Sequence changes in an antibody Fv against a DUF2442 domain-containing protein

The target is a DUF2442 domain-containing protein from the Terrabacteria group: MYIIDGIAYAGEQKPALRVSGVRPLDDFRLWVRFSTGETKIFDCKPLFKLPIFAPLRTPETFHSVYIDYGVVTWMGGTIDIAPETLYDGGAPVQEASPA

The starting Fv, numbered sequentially along each chain: VH: QVQLVQSGAEVKKPGASVKVSCKASGYTFTDYFIHWVRQAPGQGLEWMGRIYPGAGAAKYAPRLQDRVTMTRDTSTSTVYMELSSLRSEDTAVYYCARELDEADGMDYWGQGTTVTVSS VL: DVVMTQSPLSLPVTLGQPASISCKSSQSLQSSDGVSYLNWFQQRPGQSPRRLIYEASKRASGVPDRFSGSGSGTDFTLKISRVEAEDVGVYYCMQTYTAPDTFGQGTRLEIK

Predicted starting complex, target first:
Amino acid sequence: MYIIDGIAYAGEQKPALRVSGVRPLDDFRLWVRFSTGETKIFDCKPLFKLPIFAPLRTPETFHSVYIDYGVVTWMGGTIDIAPETLYDGGAPVQEASPA
Amino acid sequence: QVQLVQSGAEVKKPGASVKVSCKASGYTFTDYFIHWVRQAPGQGLEWMGRIYPGAGAAKYAPRLQDRVTMTRDTSTSTVYMELSSLRSEDTAVYYCARELDEADGMDYWGQGTTVTVSS
Amino acid sequence: DVVMTQSPLSLPVTLGQPASISCKSSQSLQSSDGVSYLNWFQQRPGQSPRRLIYEASKRASGVPDRFSGSGSGTDFTLKISRVEAEDVGVYYCMQTYTAPDTFGQGTRLEIK
Repeated sequence: MYIIDGIAYAGEQKPALRVSGVRPLDDFRLWVRFSTGETKIFDCKPLFKLPIFAPLRTPETFHSVYIDYGVVTWMGGTIDIAPETLYDGGAPVQEASPA
Repeated sequence: QVQLVQSGAEVKKPGASVKVSCKASGYTFTDYFIHWVRQAPGQGLEWMGRIYPGAGAAKYAPRLQDRVTMTRDTSTSTVYMELSSLRSEDTAVYYCARELDEADGMDYWGQGTTVTVSS
Repeated sequence: DVVMTQSPLSLPVTLGQPASISCKSSQSLQSSDGVSYLNWFQQRPGQSPRRLIYEASKRASGVPDRFSGSGSGTDFTLKISRVEAEDVGVYYCMQTYTAPDTFGQGTRLEIK
């Protein structure tokens, strides 16, 4: 239980998972650094079968990725990927920074 | 030698629009967010929004989102903030500021642009 | 919106004495790596804001070591170990954890 402005809230207030770095790679892959300090490579191609992600098939659109308050984002917020999705589906890398 | 140099003071009537520019130099313009923050006379700081020049993507404070537009011109390394339907309470100094990253906040600030809205 | 509450709002201090400013957030500003998204700014009379502290406790380049920040999560403190005349101004905390970015009300530091 925790208290903010005199209001009691149930449960624990846990630190949220955030993306702290992102870089588009070739073949529609992302280099992603998480707030855990971990770095992973995420393959976006499986997402392209979903209509919401279809615009990312355009390389120019894919390469315009940015971080919006810890969330990997494209097209002004029209497309995003939750940090947990990137974390769970990503493959660990040995290097701490993008190539 | 990072610099953010803003356009000069503006005097506007209620109902008009104002467009303030912020020219960046000394770093890679497209790599860092630019924020806009305003300060009414004798008041605190109010965040208006930010723009990522690399994608031209902006996010606005909900209180202002219907009246504010942020744009950029990568060829001149300049961001713009336009505020429409001006009211007397929009009288303020308007600042641009560069963000290093979200945890590290705004490290360099422009000199400020005074906008006065009066009849 | 995350509410940032500063205290005191007015802080008269004798030259050479310490000063302490509190900032409390309405929710945690801490990410899973333990970083708190809390910044402190100084605004001298007639000037643009200047970053003093980032990540709650890290001093910005060119900031004298008499300034220090501490705290995590929701409770933060800015300290000036020995106030100098040039420290007159308004001090703001700011959170950047979630949009919209929000500032405290400001603490006006004066020499009494």

All structures and effects on binding described here are computed predictions, not measurements.

1. Heavy-chain K59Y replaces a CDR-H2 lysine that forms a salt bridge with target Asp68 and rests against target Tyr69. In the model, this change seems strongly unfavorable to binding. No reliable pose emerges, probably because neutral tyrosine cannot supply the charge that pairs with the aspartate. The starting Fv remains the working design.

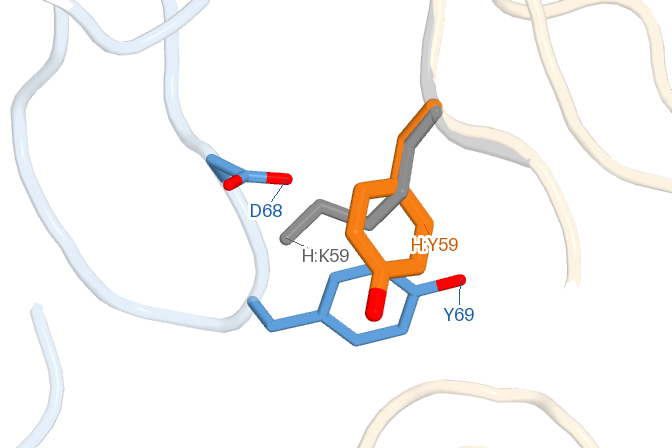
Heavy-chain K59Y laid onto the earlier pose, with the old side chain gray, the new one orange, and target Asp68 and Tyr69 blue. Here and below, any dashes link polar atoms that lie close in one sampled model; a bond that most other predictions lack is treated as absent in the text.

2. Heavy-chain E102K reverses a charge in CDR-H3. The glutamate pairs with target Arg18, lies against target Tyr69, and hydrogen-bonds to the backbone there and at Gly70. From what the model says, the change likely diminishes binding greatly. The variant has no dependable pose and is dropped. Lysine presumably repels the arginine and cannot accept backbone hydrogen bonds.

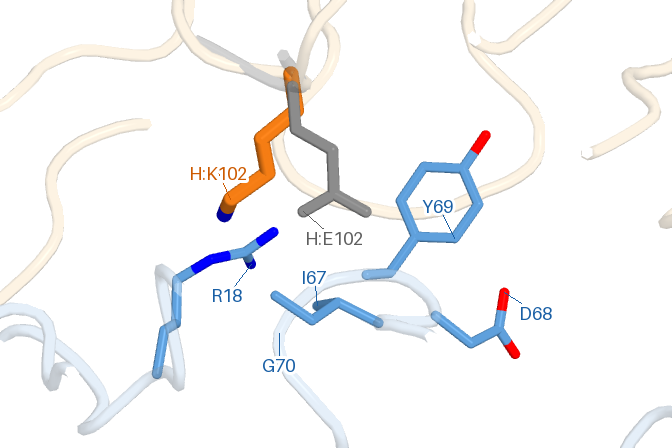
Heavy-chain E102K laid onto the earlier pose, near target Arg18, Tyr69 and Gly70.

3. Heavy-chain A57K lengthens a CDR-H2 residue that sits against target Tyr66. The computed verdict is sharply reduced binding, so alanine stays. The complex cannot be placed with certainty; a long, charged chain may not fit where a methyl group meets the tyrosine.

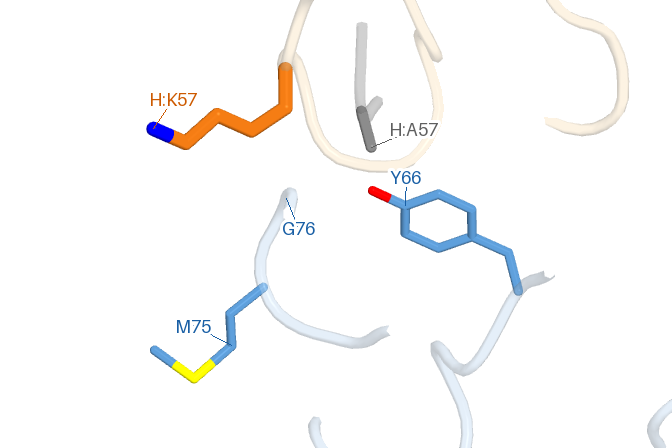
Heavy-chain A57K with target Tyr66, Met75 and Gly76.

4. Heavy-chain A55K alters another CDR-H2 alanine touching target Tyr66. Placed in the working design, it seems unfavorable to predicted binding and is not kept. The penalty is smaller than at heavy-chain position 57, though the pose is again uncertain. This spot may also prefer a small, uncharged side chain.

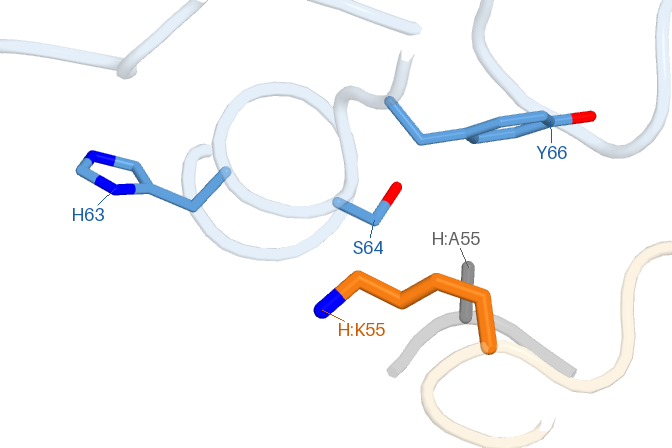
Heavy-chain A55K with target His63, Ser64 and Tyr66.

5. Heavy-chain K59R revisits the lysine that contacts target Asp68 and Tyr69. According to the model, it likely has little or no effect on binding. Arginine keeps both the salt bridge and the packing. Together with K59Y, this suggests that positive charge matters more here than exact shape. The working design retains lysine.

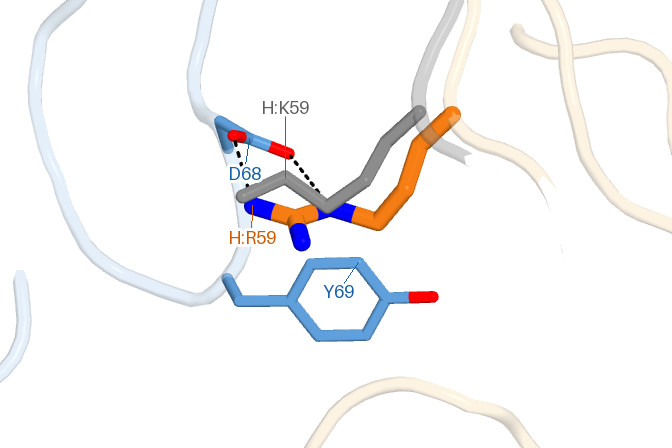
Heavy-chain K59R with target Asp68 and Tyr69.

6. Heavy-chain R50T shortens a CDR-H2 residue that also bridges to target Asp68 and leans on target Tyr69. The predicted verdict is greatly reduced binding, and arginine stays. No trustworthy pose results. Threonine is uncharged and probably too short to reach this stretch of the target.

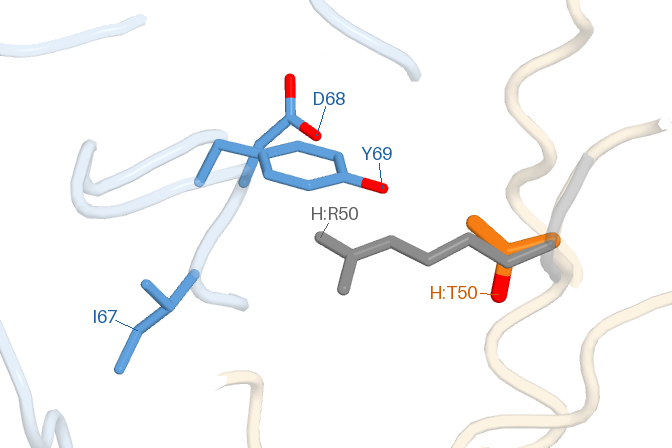
Heavy-chain R50T laid onto the earlier pose, near target Ile67, Asp68 and Tyr69.

7. Light-chain D101E adds a methylene to a CDR-L3 aspartate that hydrogen-bonds to target Tyr69. It seems favorable to modelled binding and enters the working design. Glutamate keeps the bond and also presses against the tyrosine, plausibly through its longer reach. The pose shifts: heavy-chain Arg50 trades its salt bridge with target Asp68 for hydrogen bonds to target Tyr69 and the Ile67 backbone, and heavy-chain Asp101 gains one to target Ser20. Light-chain Ser32 and Asp33 lose their bonds to target Ser35.

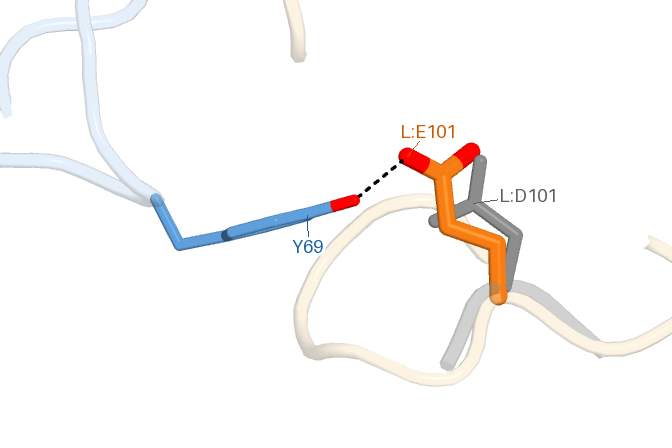
Light-chain D101E beside target Tyr69, with the old binder laid onto the new pose.

8. Light-chain S32G removes a CDR-L1 side chain at a position that now only grazes target Pro15. The model indicates that this likely enhances binding, so it is carried forward. Glycine makes no lasting contact, and light-chain Ser31 loses a hydrogen bond to target Ser35. The contacts do not explain the gain.

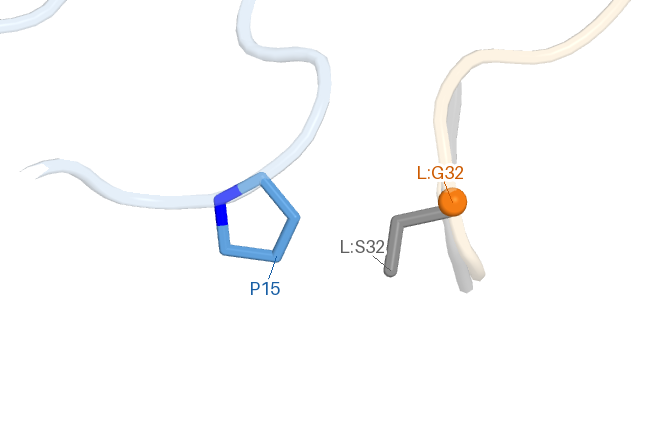
Light-chain S32G with target Pro15.

9. Light-chain Y97D replaces a CDR-L3 tyrosine that lies against target Arg18 and hydrogen-bonds to it through its own backbone. The computed verdict is much weaker binding, so tyrosine stays. Aspartate forms a salt bridge with the arginine, light-chain Tyr37 gains a hydrogen bond to it, and heavy-chain Arg50 pairs with target Asp68 again. However, heavy-chain Tyr52 loses its packing with target Val65, and heavy-chain Asp101 leaves target Ser20. The added charge pairs apparently cannot replace the aromatic packing.

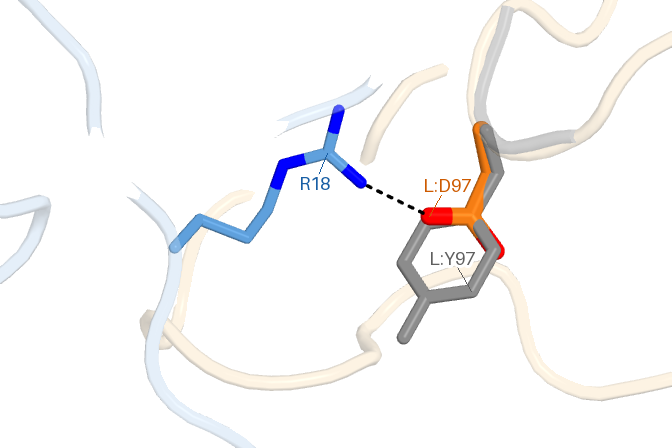
Light-chain Y97D beside target Arg18, with the old binder laid onto the new pose.

10. Heavy-chain Y52A comes with light-chain Y37L and Y97R. Heavy-chain Tyr52 covers target Val65 and Tyr66 and bonds to the valine's backbone; both light-chain tyrosines meet target Arg18, with Tyr37 also touching target Ser35. The combination seems highly unfavorable to predicted binding and is discarded. It yields no settled pose. Lost aromatic surface is a plausible cause, but no single change can be blamed.

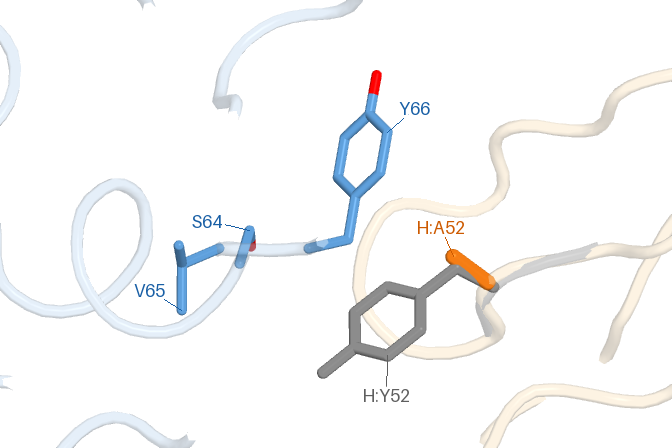
Heavy-chain Y52A laid onto the earlier pose, near target Ser64, Val65 and Tyr66.

11. Light-chain Y37R changes only the CDR-L1 tyrosine lying against target Arg18 and Ser35. From what the model says, it likely diminishes binding severely, and tyrosine is retained. The pose is unresolved. The change probably costs ring packing while placing a positive charge beside the target's arginine.

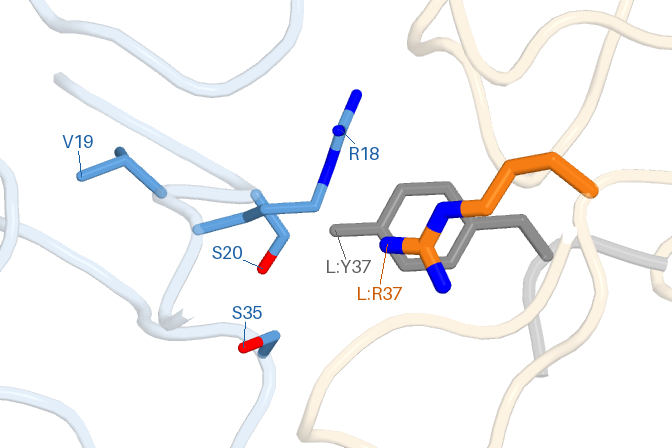
Light-chain Y37R with target Arg18, Val19, Ser20 and Ser35.

12. Heavy-chain R50L, Y52M and G54L alter CDR-H2 together. The original residues hydrogen-bond to target Ile67, Val65 and Ser64, respectively, while the arginine also meets target Tyr69 and the tyrosine target Tyr66. The modelled verdict is greatly reduced binding, and none is kept. No clear pose appears. Lost hydrogen bonds or crowding at the former glycine could be responsible, but their effects cannot be separated.

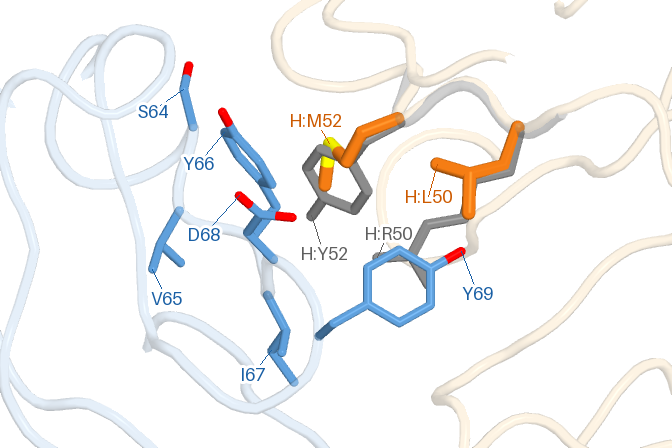
Heavy-chain Y52M and R50L laid onto the earlier pose, along target Ser64 through Tyr69.

13. Heavy-chain F33M and E102N join light-chain Y97D. The CDR-H1 phenylalanine touches target Tyr66, and the other two residues engage target Arg18, with the glutamate also contacting target Ser20, Ile67, Tyr69 and Gly70. In the model, this set seems very unfavorable to binding and is dropped. The variant lacks a reliable pose. Y97D is already costly alone, and removing the glutamate's charge may add to that.

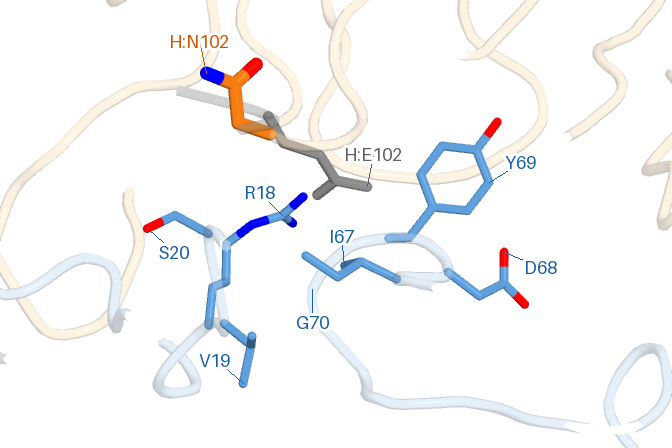
Heavy-chain E102N with target Arg18, Ser20, Ile67, Tyr69 and Gly70.

14. Light-chain G34H adds a ring where CDR-L1 just brushes target Ser35 and Thr36. The model suggests that it likely diminishes binding, so glycine stays. Histidine settles against target Thr36 and Gly37, while heavy-chain Arg50 regains target Asp68 and light-chain Ser31 regains target Ser35. But heavy-chain Asp101 and Glu102 lose their hydrogen bonds to target Ser20, and the glutamate leaves target Ile67. These CDR-H3 losses may outweigh the gains.

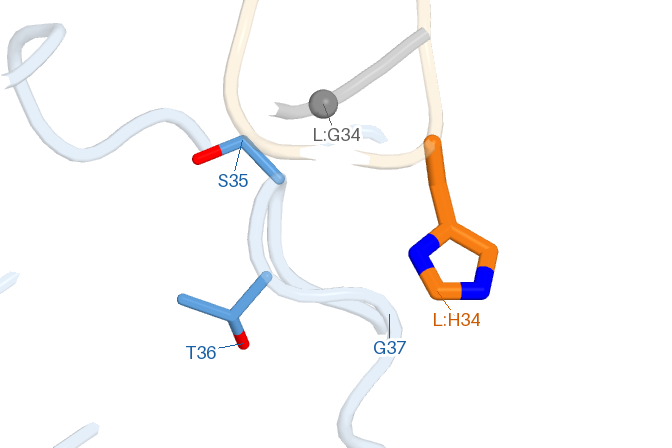
Light-chain G34H near target Ser35, Thr36 and Gly37, with the old binder laid onto the new pose.

15. Heavy-chain Y32F and Y52I accompany light-chain Y37P. The first tyrosine only skims target Arg23 and Ala99, the second contacts target Val65 and Tyr66, and the third meets target Arg18 and Ser35. The predicted verdict is far weaker binding, leaving the working design unchanged. No definite pose is found. Losing two contacting rings may be the cause, and proline could distort CDR-L1, but the individual effects are unknown.

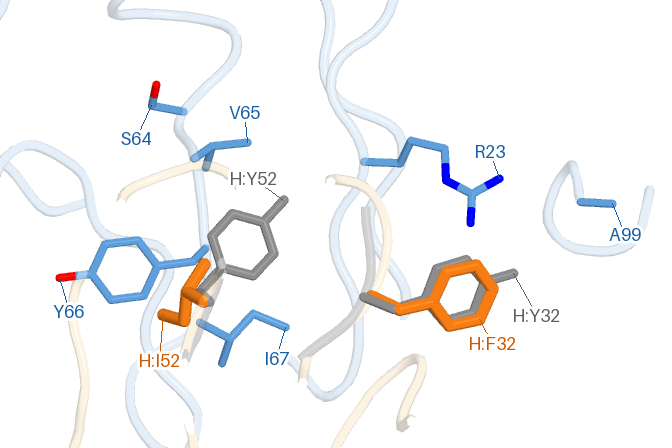
Heavy-chain Y52I and Y32F laid onto the earlier pose, near target Arg23, Val65, Tyr66 and Ala99.

16. Light-chain G32S and D33G change CDR-L1 residues with no persistent target contact, while light-chain T96S trims a CDR-L3 residue that lightly touches target Arg18 and Tyr69. Together they seem favorable to predicted binding and are adopted. The restored Ser32 forms a backbone-to-backbone hydrogen bond with target Ala16, while the other two touch the target only faintly. Heavy-chain Asp101 gains a salt bridge with target Arg23 and contact with target Gly21, and heavy-chain Ala55 reaches target Ser64. Heavy-chain Phe33 and Tyr52 release target Tyr66 and Val65, respectively. Glycine may let CDR-L1 resettle, though no one change can take the credit.

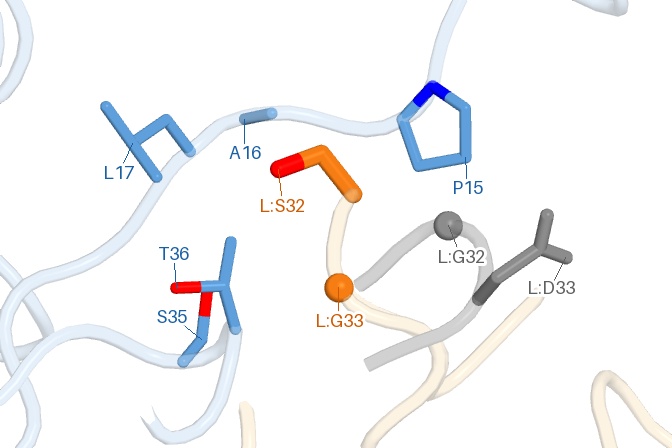
Light-chain G32S and D33G with target Pro15, Ala16, Leu17, Ser35 and Thr36.

The best design differs from the start by light-chain D33G, T96S and D101E, and is predicted to bind far better: VH: QVQLVQSGAEVKKPGASVKVSCKASGYTFTDYFIHWVRQAPGQGLEWMGRIYPGAGAAKYAPRLQDRVTMTRDTSTSTVYMELSSLRSEDTAVYYCARELDEADGMDYWGQGTTVTVSS VL: DVVMTQSPLSLPVTLGQPASISCKSSQSLQSSGGVSYLNWFQQRPGQSPRRLIYEASKRASGVPDRFSGSGSGTDFTLKISRVEAEDVGVYYCMQSYTAPETFGQGTRLEIK

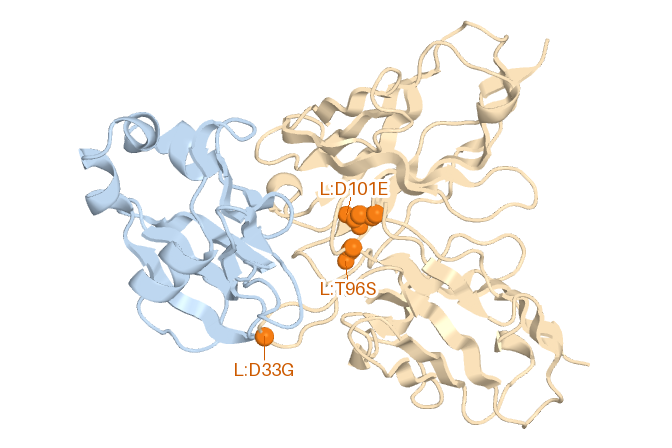
The final complex, with the target pale blue, the binder pale orange, and side chains that differ from the start as orange spheres.

The predictions favor a binder built around target Arg18 and the stretch from Tyr66 to Gly70. At target Arg18, they favor an acid at heavy-chain 102, supported by tyrosines at light-chain 37 and 97. Around target Asp68 and Tyr69, they favor arginine at heavy-chain 50, lysine or arginine at heavy-chain 59, and glutamate over aspartate at light-chain 101. Target Tyr66 is best met by small residues at heavy-chain 55 and 57, and probably by heavy-chain Tyr52, which is changed only in combinations. Heavy-chain Asp101 pairs with target Arg23 and Arg33 in the final model but is never varied.

The predictions also favor small residues at light-chain 32 to 34. They argue against positive charges beside target Arg18, lysines in place of the alanines at target Tyr66, removing the basic residues near target Asp68, and giving up aromatic packing on target Arg18, even for a new salt bridge.